The target is a DUF6692 domain-containing protein from Alphaproteobacteria.

Target sequence: MKTTFILATGLALALAGCNQNTAIGNDREAQLDPPAEASPIEPASSALQNISTALVKPETMSDADVLAIGGKEGRCVFRLTEVGYPTFVYEPGSQGFIKLNGKLIPVSAAGTDRYTSGDLLVTTRLLDDEGNAGLQAQELIVVPPGAGDELGYRGYSICDQ

Starting binder sequence: SNLEKWIKIMDLRDEFRKEAKKLPGMKSELISQIERIAAQKAGGDLDKRIRYLKELLEAAKKGSAEAVLREVERILAQ

Computed backbone of the complex, before any changes:
């Protein structure tokens, strides 16, 4: 059958050591790269040292980042978009990890929907609307150490069942 | 400390939103605009921010959107 030869030609490099890294046609190159290293885990006092409050920004966690913080199992995940990689992974009322400026920052509960690392404050609040597929719309609020204003980001959360 | 003031600010914002949402005509978008006005007029002075939020909360507890909007005009005039 002619379809078999076309697939065999397109997959000539694909059969050895296939994995689940990508689903793109010539994505075998991504499977040959070394795994990305996790970002450092640091308290805010170290992670944000010498960073102007205006330059603090939330970032998305890679798969390596998520593994380094102990995974998403039994946790809530906040994303800046409806789908994609998380920015804040947390256990409500307990602890979490936020990725800021290339660092994974552990934070501890400091009240309802309040999380801190030193003078860094991270908070969430529910928004009135839902995202697609029943995602909970939330605002992530980041107050860097020494800030005069907060940084607010609309996003979506889901908690593992 | 600044962290203590920020926690107070976030508590007051949550309380203001809770009380303001009970008022007819107070939509979430308008409440968010009012919060931004208070932030902007405070100009990074956390004590001013706390004062404005306390005044807005007291207006919301009086039970009318008109009282809240009057307080917004007072803040804008400062």
């Amino acid at each position: 059958m002619k379809t078999t030869f076309i697939l065999a030609t397109g997959l000539a490099l694909a059969l050895a050591g296939c994995n689940q890294n990508t689903a793109i046609g010539n994505d075998r190159e991504a499977q040959l790269d070394p795994p990305a290293e996790a970002s450092p885990i640091e308290p805010a006092s170290s992670a944000l040292q010498n960073i102007s409050t205006a330059l603090v920004k939330p970032e998305t966690m890679s798969d390596a980042d998520v593994l380094a913080i102990g995974g998403k199992e039994g946790r809530c995940v906040f994303r800046l978009t409806e789908v994609g990689y998380p920015t804040f992974v947390y256990e409500p009322g307990s602890q979490g990890f936020i990725k800021l400026n290339g660092k994974l920052i552990p934070v501890s509960a400091a009240g309802t929907d309040r999380y801190t690392s030193g003078d860094l404050l991270v908070t969430t609040r529910l928004l009135d609307d839902e995202g697609n597929a029943g995602l909970q719309a939330q605002e992530l609020i980041v107050v860097p150490p020494g800030a005069g204003d907060e940084l607010g980001y609309r996003g979506y959360s889901i908690c593992d069942q | 400390s600044n962290l203590e003031k920020w926690i107070k600010i976030m508590d007051l914002r949550d309380e203001f939103r809770k009380e303001a949402k009970k008022l007819p005509g107070m939509k979430s978008e308008l409440i968010s605009q009012i919060e931004r006005i208070a932030a902007q007029k405070a100009g990074g002075d956390l004590d001013k921010r706390i004062r404005y939020l306390k005044e807005l909360l007291e207006a919301a507890k009086k039970g009318s959107a008109e009282a809240v909007l009057r307080e917004v005009e007072r803040i804008l005039a400062q």

All structures and binding outcomes described here are computed predictions, not laboratory measurements.

## Variant 1: positions 14 and 44

Swapping D to Y at position 14 and G to E at position 44 of the binder greatly weakens predicted binding. On the first helix, D14 forms a salt bridge with the target's R114, whereas the uncharged Y14 finds no steady partner. The binder's M10 also loses R114, although I7 gains it. In a loop, E44 rests against target G148, which the glycine only grazes. The disruption around R114 may explain the loss, but the swaps are not tested separately.

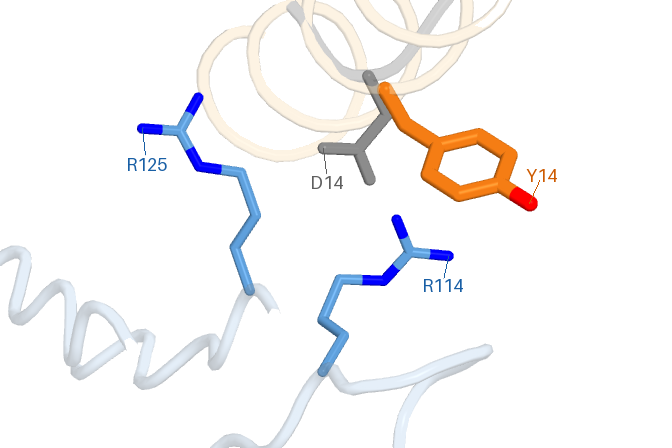
D to Y at binder position 14 near target R114 and R125, with the old side chain gray, the new one orange and target residues blue. Each close-up shows one of several predicted models, with close polar atoms joined by dashes; the text follows the consensus of the predictions, so the two can differ.

## Variant 2: positions 6 and 54

With W to Y at position 6 and K to R at position 54, the binder is expected to fall far behind the working design, still the starting sequence. W6 lies against target V143, G148, D149 and E150 and hydrogen-bonds to the backbone of A147. The variant cannot be placed reliably on the target. Since K54 has no steady contact, the likelier cause is that tyrosine cannot replace tryptophan's broad ring and its NH donor.

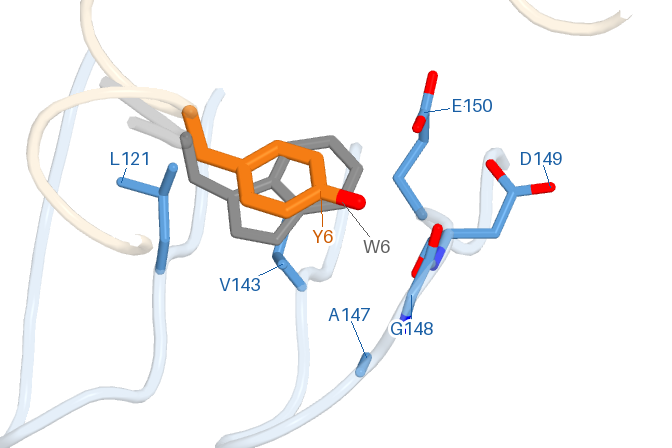
W to Y at position 6, with target V143 and A147 through E150.

## Variant 3: positions 21 and 28

Changing K to H at position 21 and S to K at position 28 seems to hurt predicted binding. Both positions face the target's D128. The largely neutral histidine gives up K21's salt bridge, while K28, on the second helix, makes one in place of serine's hydrogen bond. Moving the charge apparently does not compensate, and the binder's I7 and M10 lose some packing too.

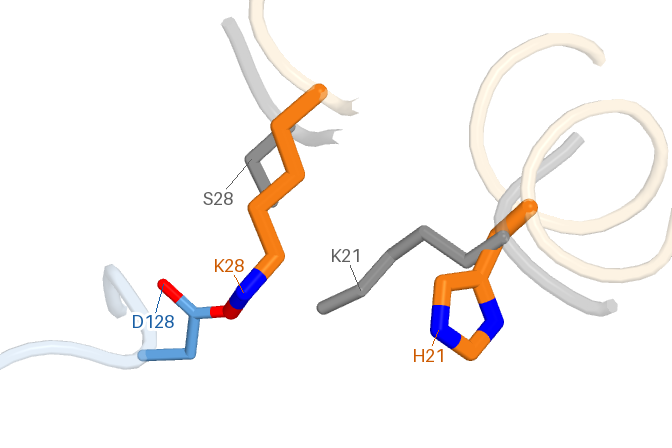
S to K at position 28 and K to H at position 21, with target D128.

## Variant 4: positions 10 and 14

The next variant carries M to Q at position 10 and D to E at position 14, and is modelled as a looser binder than the working design. Q10 hydrogen-bonds to target R114 and T123 and touches L121, but lacks methionine's packing against I141 and E150. E14 keeps its charge yet loses the R114 salt bridge, and the binder's E35 parts from target R125. A polar amide may suit this partly hydrophobic patch poorly, though either swap could be responsible.

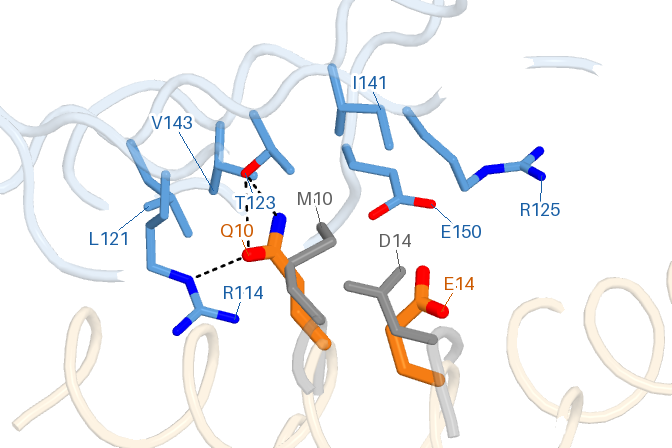
M to Q at position 10 and D to E at position 14, with target residues including R114, T123 and I141.

## Variant 5: positions 7 and 10

With I to F at position 7 and M to L at position 10, predicted binding is about equal to that of the working design. Isoleucine packs only on target L121, while the larger F7 also covers R114 and T116. L10, however, trades methionine's wide reach for L121 alone. The binder's D14 loses its salt bridge to R114, and its R36 gains one to target D149. Gains and losses may cancel, and neither swap is kept.

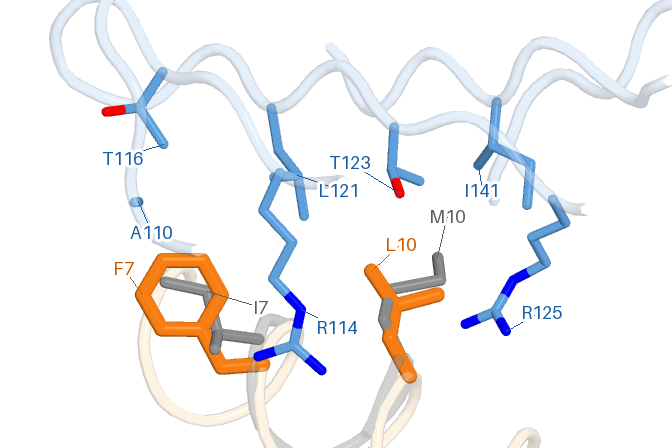
M to L at position 10 and I to F at position 7, with target residues including R114, T116 and L121.

## Variant 6: positions 7 and 39

Swapping I to V at position 7 and A to G at position 39 weakens predicted binding. The shorter valine leaves target L121 and only brushes R114, while the neighbouring M10 loses much of its packing. New contacts from the binder's N2 to target G146 and A147 do not appear to make up for this. A39 has only a glancing contact with target D149 to lose, but glycine could also loosen the second helix.

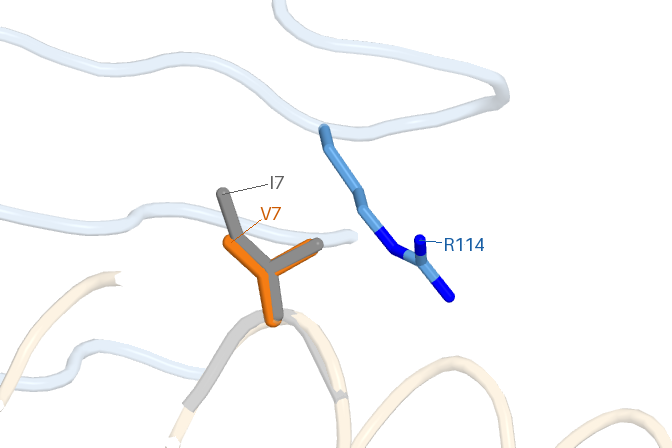
I to V at position 7 near target R114, with the old binder laid onto the new pose.

## Variant 7: positions 13 and 32

As long as R to K at position 13 and S to D at position 32 are included, the binder is predicted to outbind the working design. K13 behaves like the arginine, pairing with target E150 while sitting near the like-charged R125. The clearer change is on the second helix, where S32 scarcely reaches R125 and D32 forms a salt bridge with it. That added charge pairing plausibly explains the gain. Both swaps enter the working design.

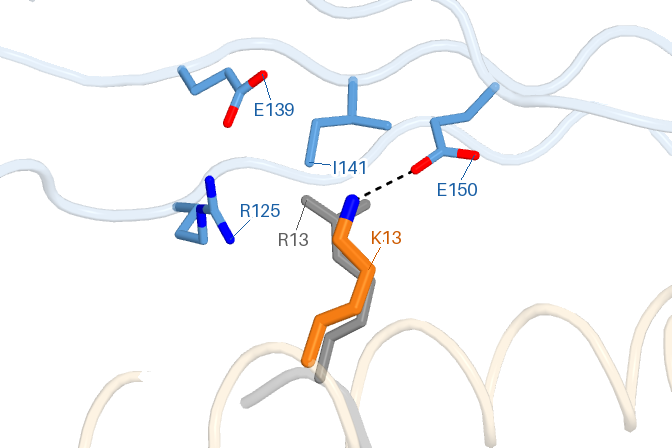
R to K at position 13, with target R125, E139, I141 and E150.

## Variant 8: positions 7, 32 and 36

Combining I to V at position 7, D to Q at position 32 and R to N at position 36 seems to hurt predicted binding badly. Neutral Q32 cannot keep the salt bridge to target R125, and V7 again leaves L121, settling against R114. Neither residue at position 36 makes a steady contact here. The result fits a need for an acid at 32 and bulk at 7, without showing which matters more.

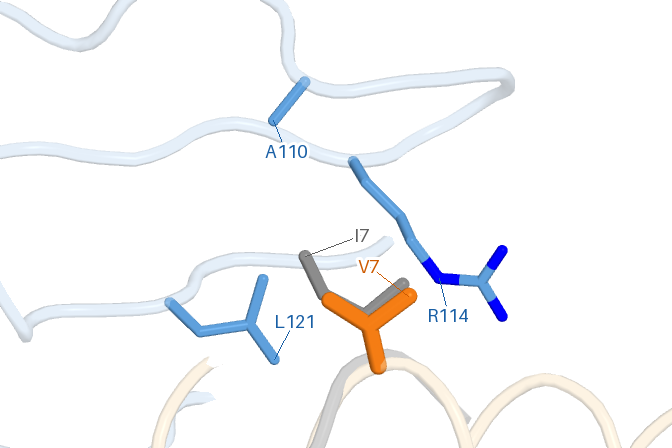
I to V at position 7, with target A110, R114 and L121.

## Variant 9: positions 13 and 49

Here the swaps are K to P at position 13 and R to Q at position 49, and the computed result is a far looser binder, with no dependable placement on the target. In the working design, K13 pairs with target E150, and R49 on the third helix pairs with D149 and E150. Both positive charges facing this acidic loop disappear at once, and proline probably distorts the first helix as well.

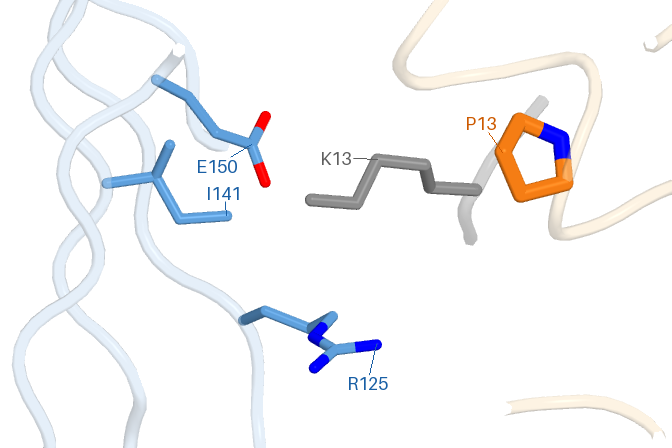
K to P at position 13, with target R125, I141 and E150.

## Variant 10: positions 7 and 29

For I to F at position 7 with E to S at position 29, predicted binding is better than that of the working design. F7 again spreads over target R114, T116 and L121, while position 29 has no steady contact before or after. The binder's R36 pairs with target E150 and its L46 settles on G148, although M10 slips away from R114 and I141. The ring's wider coverage is the likeliest benefit, which the accompanying leucine may have masked in variant 5. Both swaps are carried forward.

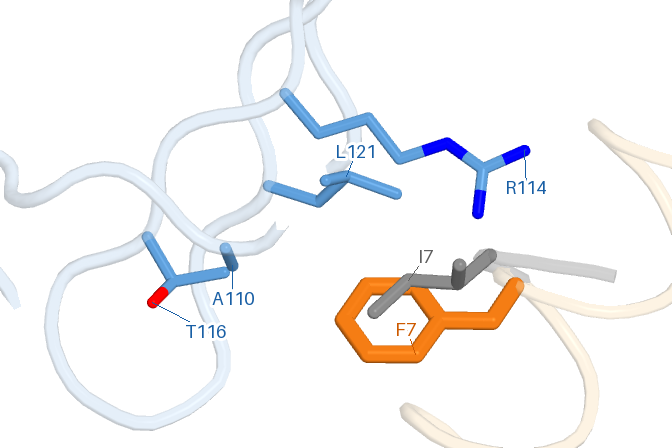
I to F at position 7, with target A110, R114, T116 and L121.

## Variant 11: positions 21 and 46

Swapping K to R at position 21 and L to M at position 46 sharply weakens predicted binding. R21 preserves the salt bridge to target D128, but M46 loses leucine's packing on G148. Glycine leaves the target's backbone exposed, and a branched leucine may sit on it better than a flexible methionine. Even so, the contacts hardly explain so large a drop.

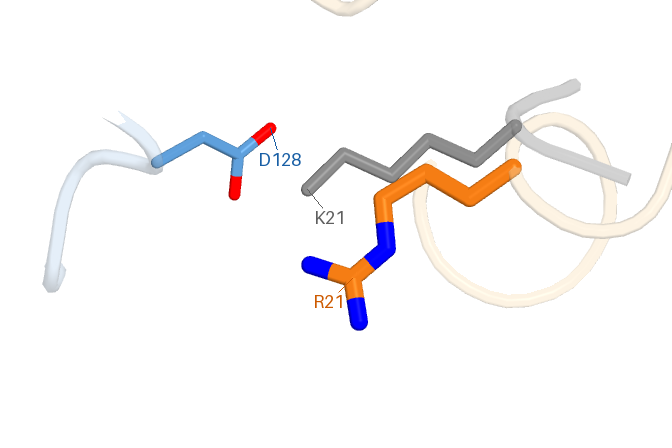
K to R at position 21, with target D128.

## Variant 12: positions 7 and 10

With F to D at position 7 and M to F at position 10, the binder is expected to underperform the working design. D7 makes a salt bridge and a backbone hydrogen bond with target R114 but abandons T116 and L121. F10 packs against L121, T123, I141 and V143, which the methionine by now only skims. Since position 10 gains packing, the loss more likely comes from replacing the ring at 7 with a small charged group.

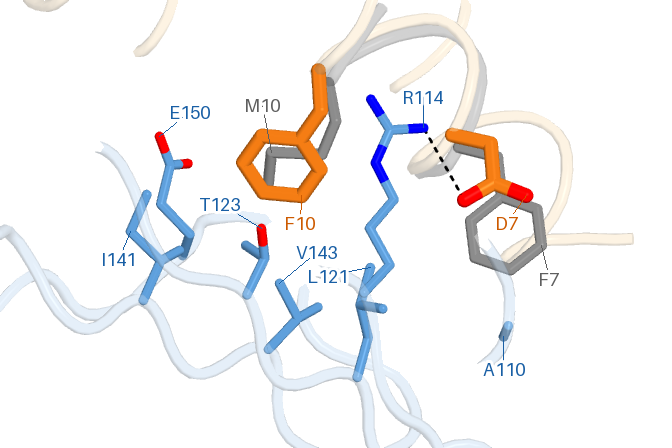
M to F at position 10 and F to D at position 7, with target residues including R114, L121, I141 and V143.

## Variant 13: positions 6 and 39

Changing W to N at position 6 and A to K at position 39 seems to do severe harm to predicted binding, and no trustworthy pose emerges. Asparagine can donate a hydrogen bond but is too small to cover target V143 and the loop from A147 to E150. K39, replacing an alanine at the edge of target D149, may contribute. Still, both replacements of W6 coincide with an unplaceable binder, suggesting that it is an anchor.

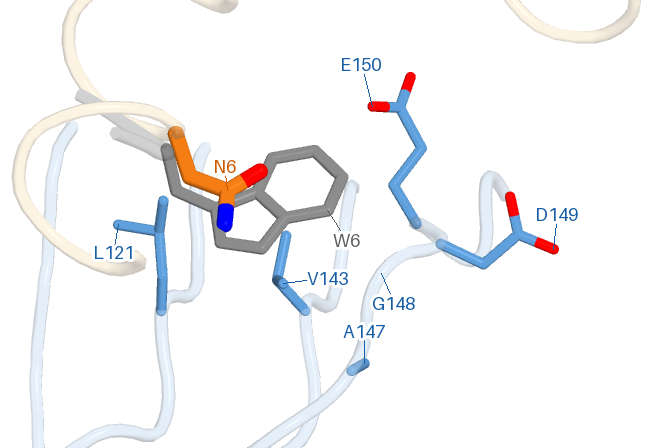
W to N at position 6, with target V143 and A147 through E150.

## Variant 14: positions 7 and 44

This variant tests F to H at position 7 and G to T at position 44, and is modelled as binding more loosely than the working design. H7 hydrogen-bonds to target R114 but loses phenylalanine's packing, and the binder's L3 leaves target T116. T44 gains contact with target G148, and the binder's D14 regains R114 as R36 loses E150. As with aspartate, polar bonds at position 7 seem a poor exchange for hydrophobic coverage.

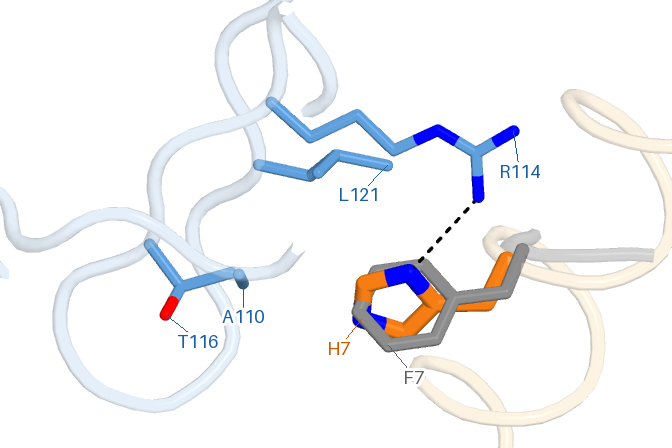
F to H at position 7, with target A110, R114, T116 and L121.

## Variant 15: positions 3, 7 and 11

With L to V at position 3, F to V at position 7 and D to E at position 11, predicted binding is far worse than that of the working design. V3 shifts from target T116 to D119, V7 only grazes R114 and L121, and E11 loses aspartate's salt bridge to R114. The binder's L46 also lifts off target G148. Smaller hydrophobic groups and a longer acid probably spoil the fit along the first helix together.

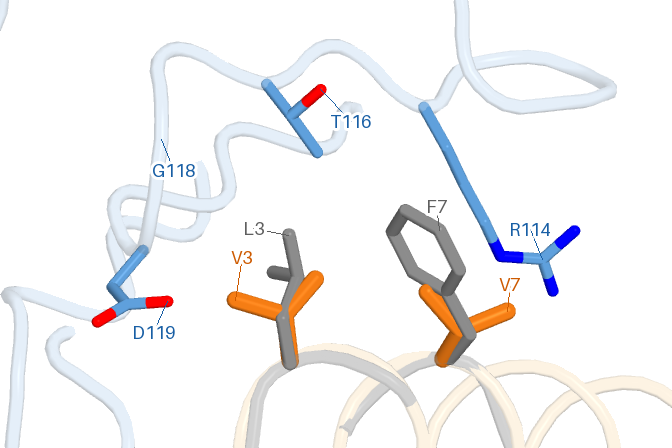
F to V at position 7 and L to V at position 3, with target R114, T116, G118 and D119 and the old binder laid onto the new pose.

## Variant 16: positions 10, 30 and 76

Swapping M to F at position 10, L to R at position 30 and L to K at position 76 strengthens predicted binding. F10 turns methionine's faint contacts into packing on target L121, T123, I141 and V143, this time with F7 beside it. The binder's D14 also recovers its salt bridge to target R114. Positions 30 and 76 make no steady target contact, so the new ring is the probable source of the gain, though it is not tested alone. All three swaps are kept.

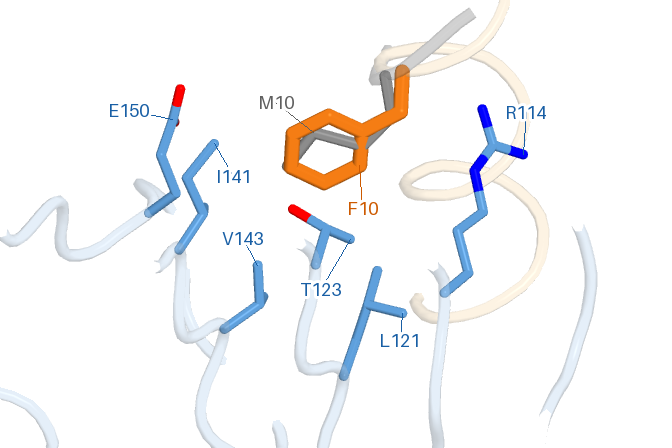
M to F at position 10, with target residues including L121, T123, I141 and V143.

## Variant 17: positions 8, 64 and 70

With K to E at position 8, S to T at position 64 and R to K at position 70, the binder is predicted to track the working design closely. These positions, on the first helix, a loop and the fourth helix, have no steady target contact in either form. That may be why even a charge reversal is tolerated. The swaps are not kept.

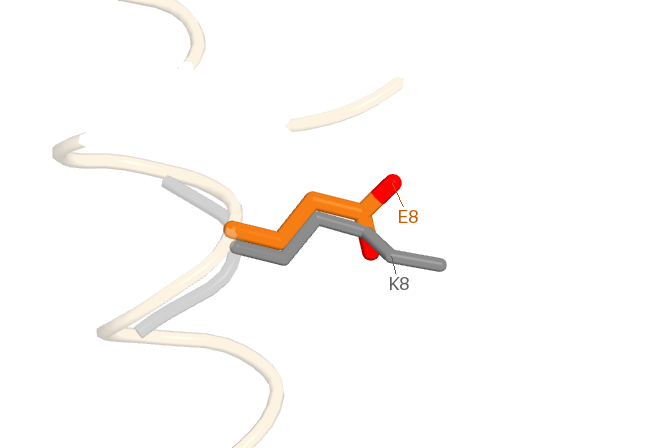
K to E at position 8, with no target residue close enough to be drawn.

## What the predictions favor

The best design is variant 16, which also carries the swaps of variants 7 and 10. It has a confidently modelled interface and is predicted to bind far better than the starting design.

Final binder sequence: SNLEKWFKIFDLKDEFRKEAKKLPGMKSSRIDQIERIAAQKAGGDLDKRIRYLKELLEAAKKGSAEAVLREVERIKAQ

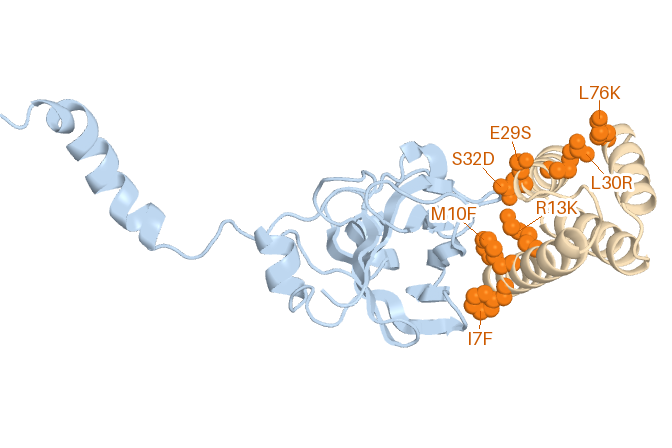
The final complex, with the target pale blue, the binder pale orange and side chains that differ from the start as orange spheres.

The predictions favor large hydrophobic side chains along one face of the binder's first helix. W6 covers target V143 and the loop from A147 to E150. L3 and F7 lie on T116 and L121, and F10 spans L121, T123, I141 and V143. From the third helix, L46 rests on target G148.

Around this core, the models favor complementary charges. Short acids at binder positions 11 and 14 meet target R114, and D32 meets R125. The binder's K13, R36 and R49 face the acidic D149 and E150, while K21 and a hydrogen-bonding S28 hold target D128.

The predictions argue against replacing W6, putting small or polar residues at 7, placing proline in the first helix and neutralizing the paired charges. Even conservative swaps, such as D to E at 11 or 14 and L to M at 46, appear in variants predicted to bind less well. Because swaps come in groups, these preferences remain inferences, but they suggest that this target wants broad aromatic packing bordered by opposite charges of the right reach.